# Shaping a minibinder against MobC

A tyrosine stands out on a largely hydrophobic helical surface of MobC, a bacterial mobilization protein from Echinicola. It offers a binder both a ring to lean on and a hydroxyl for hydrogen bonding.

Target sequence: MKQKRQERNYRKTIRFKETEHRKLVELLRQSAGCQNLSELLRSMLFDRAITLDTRNASMEEIREELSQTKTAIHKIGVNINQLVHYFHAHPDPKNKRFYARKVMPLYAKVGGLVSKLLLVLDQLSKRPWS

Starting binder, 76 residues with two helices: MDDDEEDEEEEEEEEEELRKTLKRFRKLFSRAFRLLSAAKRSGSDPPIIKLLILLLALLVLMFKLTVVVIEVFLGD

Predicted structure:
Amino acid sequence: MKQKRQERNYRKTIRFKETEHRKLVELLRQSAGCQNLSELLRSMLFDRAITLDTRNASMEEIREELSQTKTAIHKIGVNINQLVHYFHAHPDPKNKRFYARKVMPLYAKVGGLVSKLLLVLDQLSKRPWS
Amino acid sequence: MDDDEEDEEEEEEEEEELRKTLKRFRKLFSRAFRLLSAAKRSGSDPPIIKLLILLLALLVLMFKLTVVVIEVFLGD
């Protein structure tokens, strides 16, 4: 690890079109670690951590959603296995209503998780993959 | 326990809701496959691989639920 004393002895002035300025202001608003445009610009030019951190933060949100989905799948799987076990132990047709009441919420949960994963997939398909 | 005389009407409603849910799931899964086909690259992107594994796990869960529905409501 190297540390340098950092001195800013040189000033440069840059002019932007209005559309470019609005884009930079929006990027600054979205940035978690930059307080002004000068800081943002230095990070973009010399410290790719801002670009990688923004991409990594978005990827961390996706990873968190996938982790939560994995946990939910496991819980639903346990519930389905319990339902199958109960059905085989009590195959009486008069229990049909009980099984319908237990199955319908599980279908709804699975459908919700598929919809969530489709949103994540749509987000990932809009990104360049490395 | 439930009143047996009223249970047949509720069973018919629950069975119809299950059929509608199965149709909705089939359409949802078909959309998932179309989006996956639109994804042109993978392999070096671990979140895509994990997503595919989770979608396959959900497909297995839905298949198990469908088997239960068939056995309970169709007598097979």
């Amino acid at each position: 690890m190297k540390q340098k004393r950092q001195e800013r002895n040189y000033r440069k002035t840059i002019r932007f079109k209005e559309t470019e300025h609005r884009k930079l202001v929006e990027l600054l608003r979205q940035s978690a670690g930059c307080q002004n445009l000068s800081e943002l610009l230095r990070s973009m030019l010399f410290d790719r951590a801002i670009t990688l951190d923004t991409r990594n933060a978005s990827m961390e949100e996706i990873r968190e959603e996938l982790s939560q989905t994995k946990t939910a799948i496991h819980k639903i799987g346990v519930n389905i296995n319990q339902l199958v076990h109960y059905f085989h132990a009590h195959p009486d047709p008069k229990n049909k209503r009980f099984y319908a009441r237990k199955v319908m919420p599980l279908y709804a949960k699975v459908g919700g998780l598929v919809s969530k994963l489709l949103l994540v997939l749509d987000q990932l398909s809009k990104r360049p993959w490395s | 326990m439930d009143d047996d005389e009223e249970d047949e009407e509720e069973e018919e409603e629950e069975e119809e809701e299950l059929r509608k849910t199965l149709k909705r799931f089939r359409k949802l899964f078909s959309r998932a496959f179309r989006l996956l086909s639109a994804a042109k690259r993978s392999g070096s992107d671990p979140p895509i691989i994990k997503l595919l594994i989770l979608l396959l796990a959900l497909l297995v869960l839905m298949f198990k639920l469908t088997v239960v529905v068939i056995e309970v409501f169709l007598g097979d």

That tyrosine is target Y107. The structures and binding effects described here, however believable, are computed rather than measured. Each trial edits the template, meaning the best binder so far.

## Trial 1: D7E

Assume D7E is introduced. Is binding predicted to drop?

Result: No, it is predicted to stay level.

In the binder's first helix, D7 forms a salt bridge with target R97. The longer glutamate keeps the charge but only grazes that arginine, so the bridge seems dispensable. The template stands.

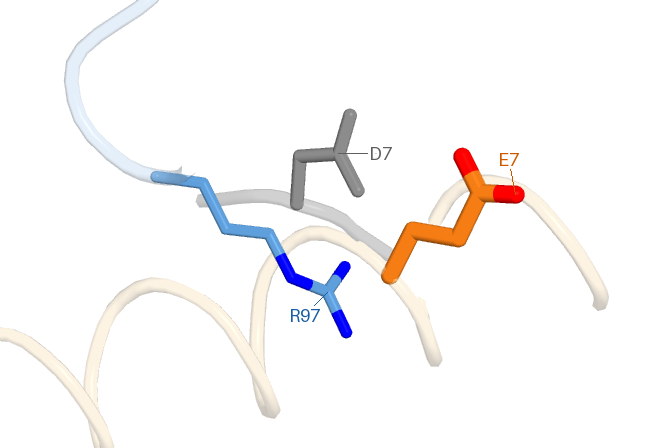
D7E beside target R97, with the old side chain gray, the new one orange and target residues blue. These views use one predicted model apiece and draw its polar contacts as dashes; some don't hold up in repeat predictions, and the text doesn't count them.

## Trial 2: K50Y

Does K50Y do anything to binding at all?

Result: Not really, the prediction is neutral.

Lysine and tyrosine both rest against target L66 from the binder's second helix. A hydrocarbon stem or a ring apparently serves equally well, and K50 stays.

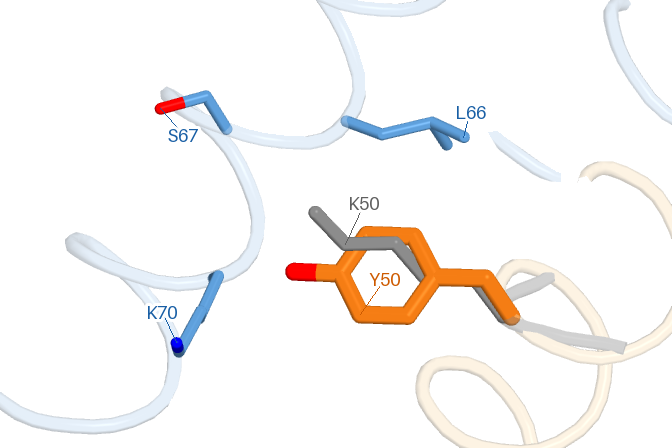
K50Y with target L66, S67 and K70.

## Trial 3: L18Y

Is L18Y enhancing, neutral or detrimental for predicted affinity?

Result: Neutral.

Leucine touches target Y107, whereas tyrosine lies against target A100 and M104. One patch of contact may simply replace another. The edit is not kept.

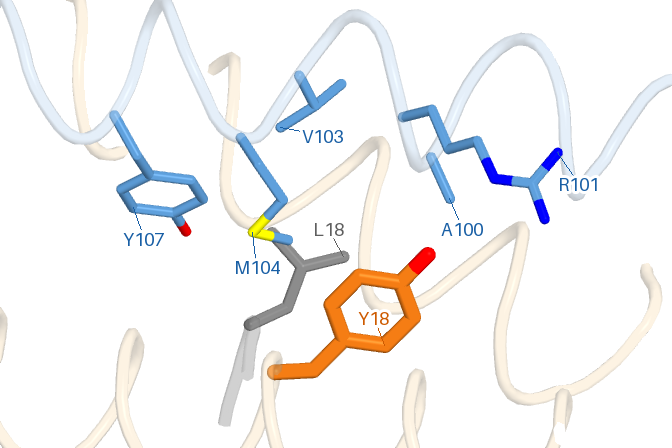
L18Y among target A100, M104 and Y107.

## Trial 4: V72I

Suppose V72I is made. Should we expect weaker binding?

Result: No, predicted binding holds steady.

Near the end of the binder's second helix, both branched side chains meet target F87, K96 and Y99. The extra carbon finds no new partner, and valine remains.

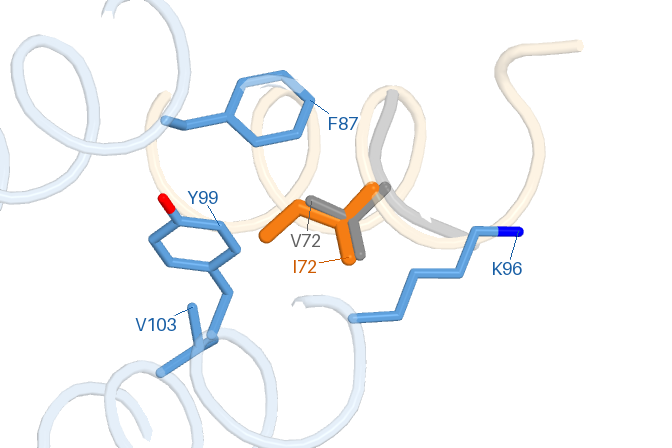
V72I against target F87, K96 and Y99.

## Trial 5: A39V

Does A39V make any difference to binding?

Result: Hardly any is predicted.

Binder A39 skims target W129, while the bulkier valine reaches target L121. Elsewhere, one salt bridge replaces another and binder L58 loses target V110, so gains and losses may cancel. Alanine stays.

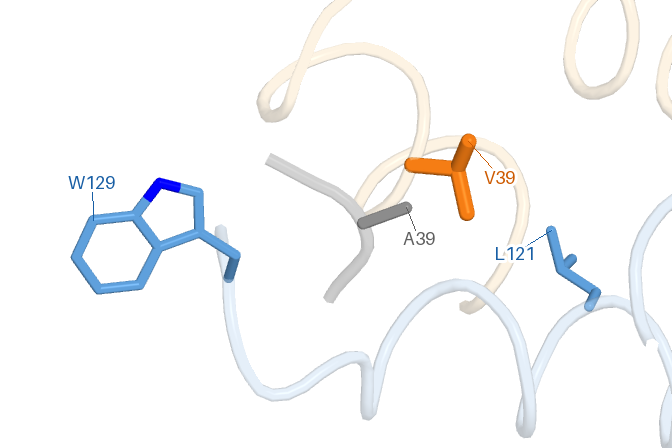
A39V near target L121 and W129.

## Trial 6: L55K

How would you classify L55K: enhancing, neutral or detrimental?

Result: Detrimental to predicted affinity.

Binder L55 sits against target L117. With lysine, the binder cannot be placed reliably, so its new contacts are unknown. Burying a charge against this oily surface is the likely cost, and leucine is retained.

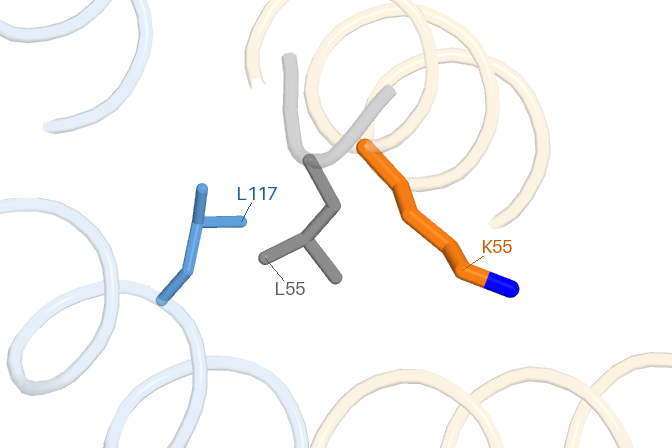
L55K beside target L117.

## Trial 7: E11W

Assume E11W is introduced. Does predicted binding fall?

Result: No, it stays about the same.

Glutamate only brushes target K96 and R97, while tryptophan settles against both. The added packing may just offset the loss of a negative charge near two positive ones. The template is unchanged.

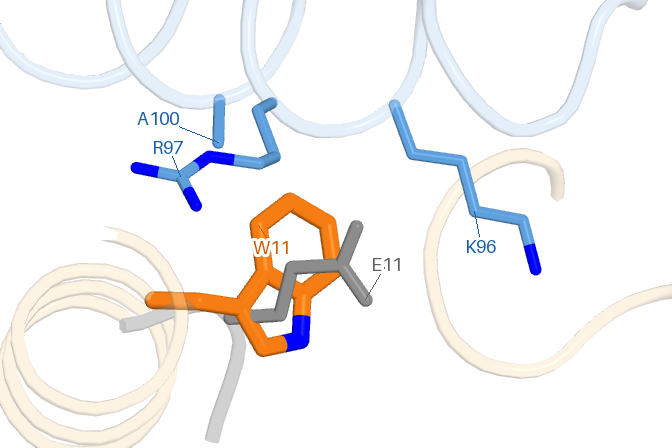
E11W with target K96, R97 and A100.

## Trial 8: L52A

Does L52A affect binding at all?

Result: Yes, it is predicted to strengthen it.

Neither side chain at this second-helix position keeps a steady hold on the target. Elsewhere, binder F29 gains contact with target V114. Removing bulk may let the helices settle differently, though the contacts do not establish this. The template now carries L52A.

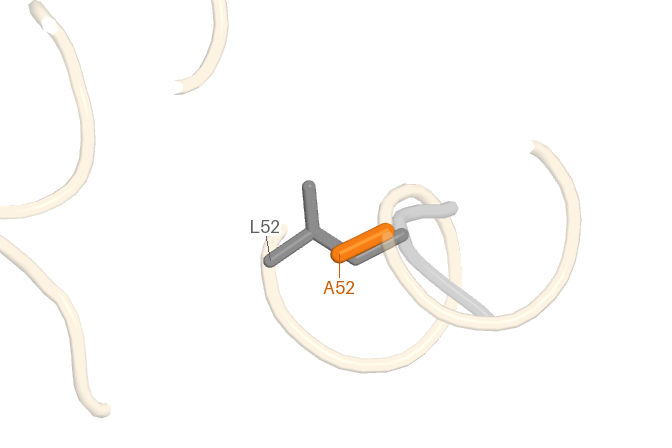
L52A, with no target residue near enough to draw.

## Trial 9: L65V

Classify L65V: enhancing, neutral or detrimental?

Result: Strongly detrimental to predicted affinity.

Binder L65 nestles among target I80, L106 and Y107, and the valine variant yields no trustworthy arrangement. Valine is shorter and branches next to the backbone, so it probably fills this hydrophobic pocket poorly. L65 stays.

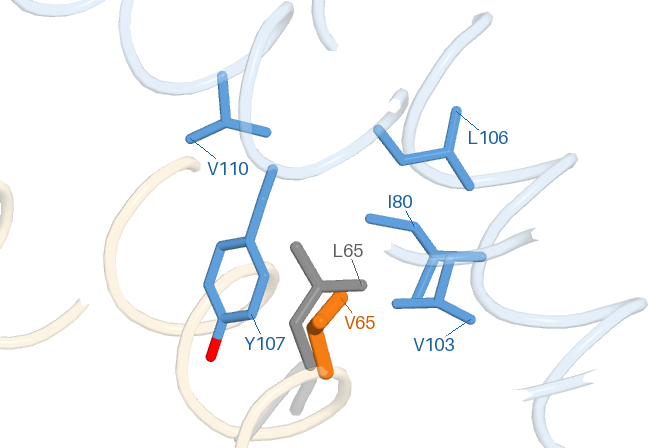
L65V among target I80, V103, L106 and Y107.

## Trial 10: D2W

With D2W in place, is binding expected to drop?

Result: No, it is predicted to remain level.

Position 2 lies in the binder's opening loop, where neither residue steadily engages the target. A large ring with no partner seems to add nothing, and it is not adopted.

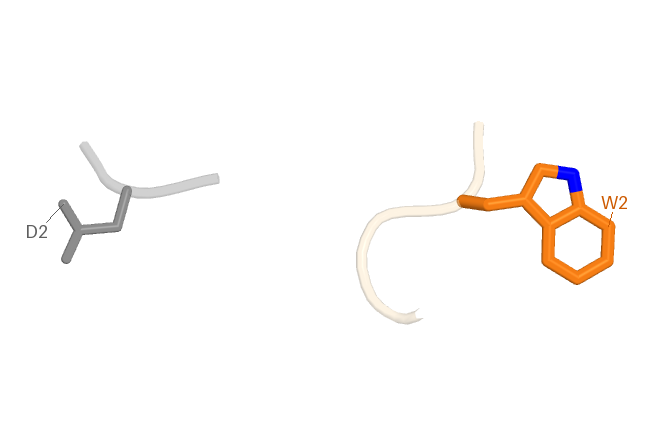
D2W, with the old binder laid onto the new pose and no target residue close enough to show.

## Trial 11: L54V

Does L54V change binding?

Result: Yes, it weakens predicted binding.

Binder L54 spans target L66, T69, K70 and I73. Valine keeps the first two and picks up target L117, but lets go of the others. Several first-helix contacts also vanish, including binder F29 with target V114. Leucine's longer reach seems to matter, and it stays.

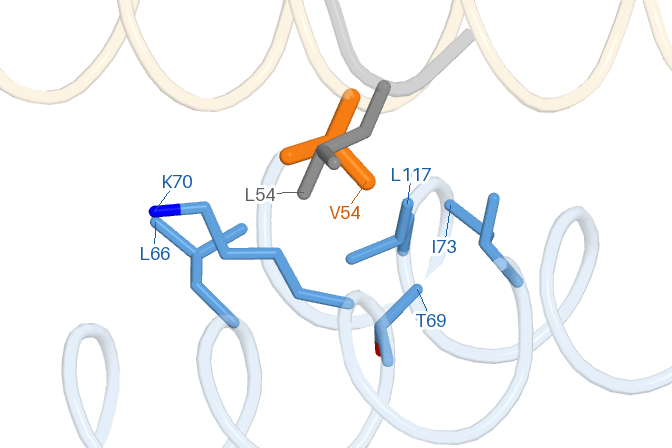
L54V with target L66, T69, K70, I73 and L117.

## Trial 12: D7E

On the L52A template, is D7E enhancing, neutral or detrimental?

Result: Neutral for predicted affinity.

Here D7 touches target R97 and shares a backbone hydrogen bond with it, while glutamate scarcely meets it. A new hydrogen bond from binder K64 to target N81 may compensate. D7 remains.

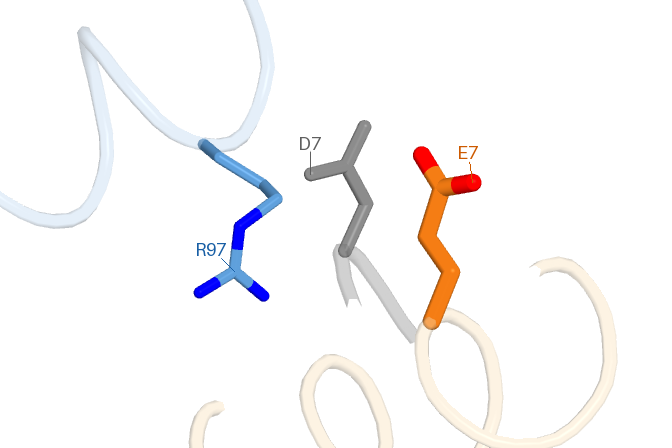
D7E next to target R97.

## Trial 13: M62N

Assume M62N is introduced. Is binding predicted to drop?

Result: No, it is predicted to rise sharply.

Methionine and the smaller, polar asparagine both merely graze target Y107. Elsewhere, binder A39, L51 and L61 gain contact with target L121, L66 and G77, respectively. Binder E17 loses target M104, and binder L18 and L22 lose target Y107. This suggests that the binder reseats, but the local contacts do not explain so large a gain. M62N joins L52A in the template.

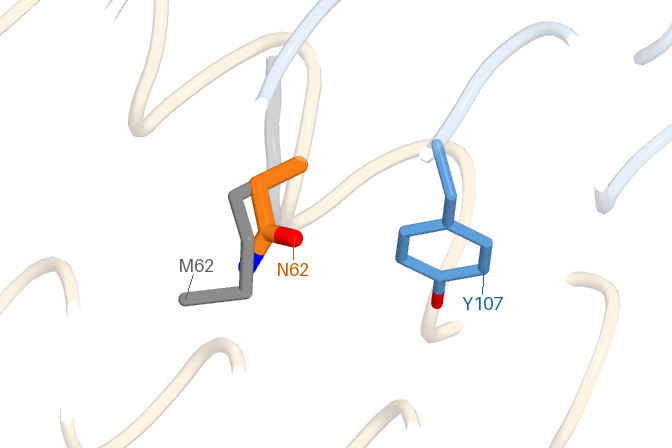
M62N beside target Y107.

## Trial 14: L58F

Does L58F do anything to binding?

Result: Yes, it is predicted to weaken it greatly.

Binder L58 fits between target I73, V110, L113 and V114. With phenylalanine, the binder's placement becomes uncertain. The ring is hydrophobic too, but probably too bulky and rigid for this space. Leucine is kept.

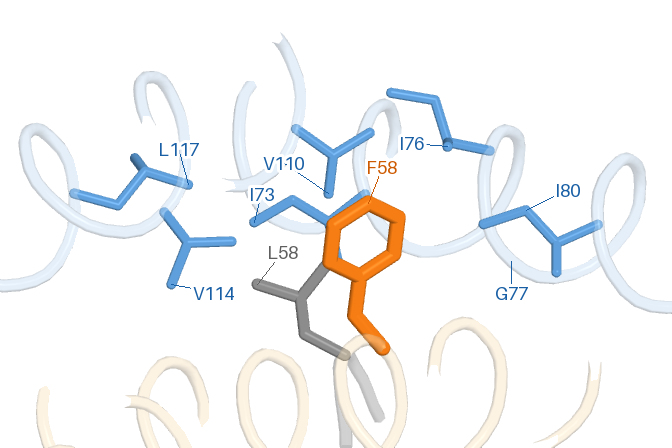
L58F among target I73, V110, V114 and neighbors.

## Trial 15: A38R

Where does A38R fall: enhancing, neutral or detrimental?

Result: Neutral, by prediction.

Neither residue at this first-helix position makes lasting contact with the target, so the charge presumably stays in water. Binder E17 and V68 pick up target M104 and Y99, respectively, without evident benefit. Alanine remains.

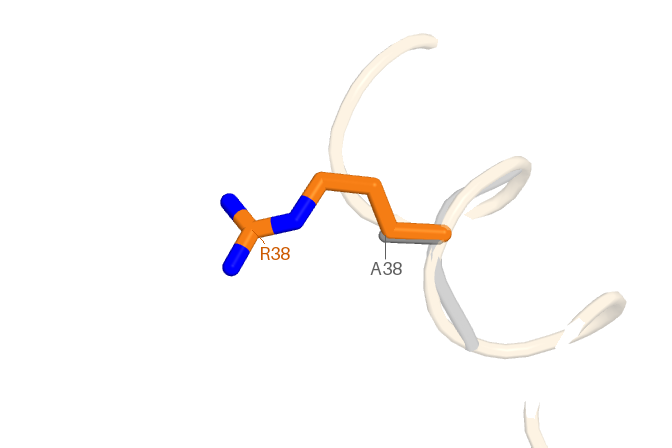
A38R, with no target residue in drawing range.

## Trial 16: D7E

Suppose D7E is added to L52A and M62N. Does predicted binding decline?

Result: No, it holds level.

In this template, neither acid has a stable target partner, which fits a peripheral role for position 7. The edit is left out.

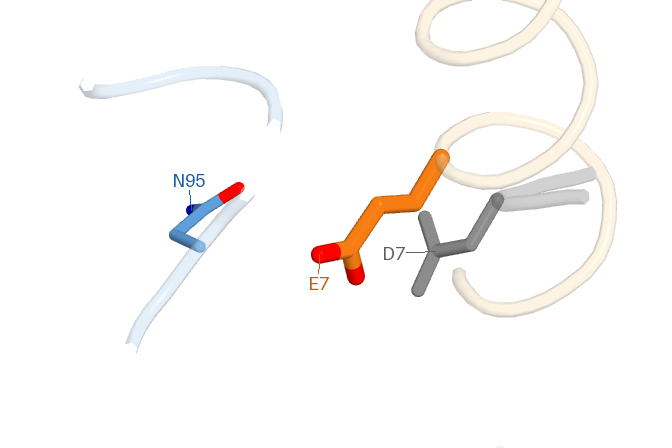
D7E with target N95.

## Trial 17: L65H

Does L65H have any effect on binding?

Result: Yes, predicted binding is far weaker.

Binder L65 contacts target I80, V103, L106 and Y107, while histidine gives no dependable model of the complex. Taken with L65V, this suggests that the pocket needs both leucine's shape and its nonpolar character. The template keeps L65.

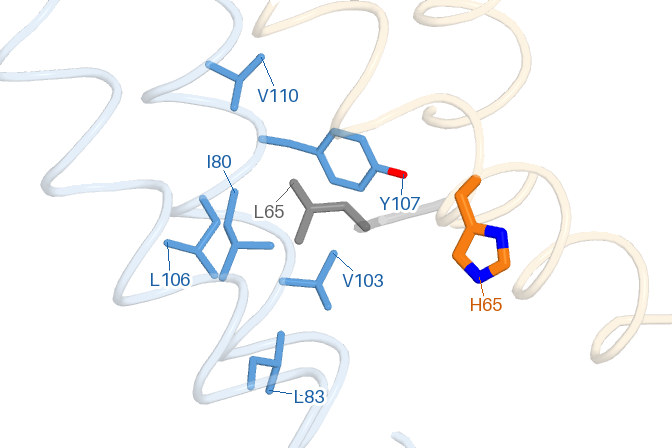
L65H laid onto the earlier design's pose, among target I80, V103, L106 and Y107.

## What this target wants

The best design carries L52A and M62N, and its predicted binding is far better than that of the starting binder.

Final sequence: MDDDEEDEEEEEEEEEELRKTLKRFRKLFSRAFRLLSAAKRSGSDPPIIKLAILLLALLVLNFKLTVVVIEVFLGD

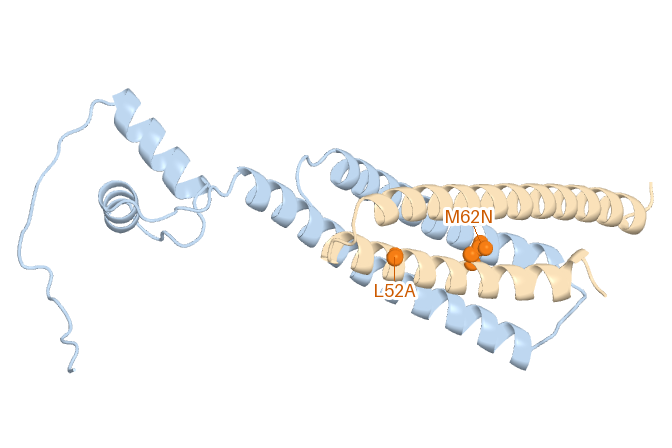
The final complex, with the target pale blue, the binder pale orange and the side chains changed by L52A and M62N as orange spheres.

The predictions favor a stripe of leucines on the binder's second helix. Binder L54 covers the target surface from L66 to I73, binder L55 meets target V114 and L117, binder L58 sits between target I73 and V114, and binder L65 lies between target I80 and Y107. The final model also has binder T66 hydrogen-bonding to target Y107, with binder F25 and F29 adding aromatic packing, although no trial tests these.

Smaller side chains are favored at two positions with little direct contact: alanine at 52 and asparagine at 62. Binder positions 2, 7, 11, 18, 38, 39, 50 and 72 tolerate the edits tried, with no clear predicted gain. The changes to avoid, by these predictions, fall within the leucine stripe: shortening at 54 or 65, a charge at 55, a bulky ring at 58 and a polar ring at 65.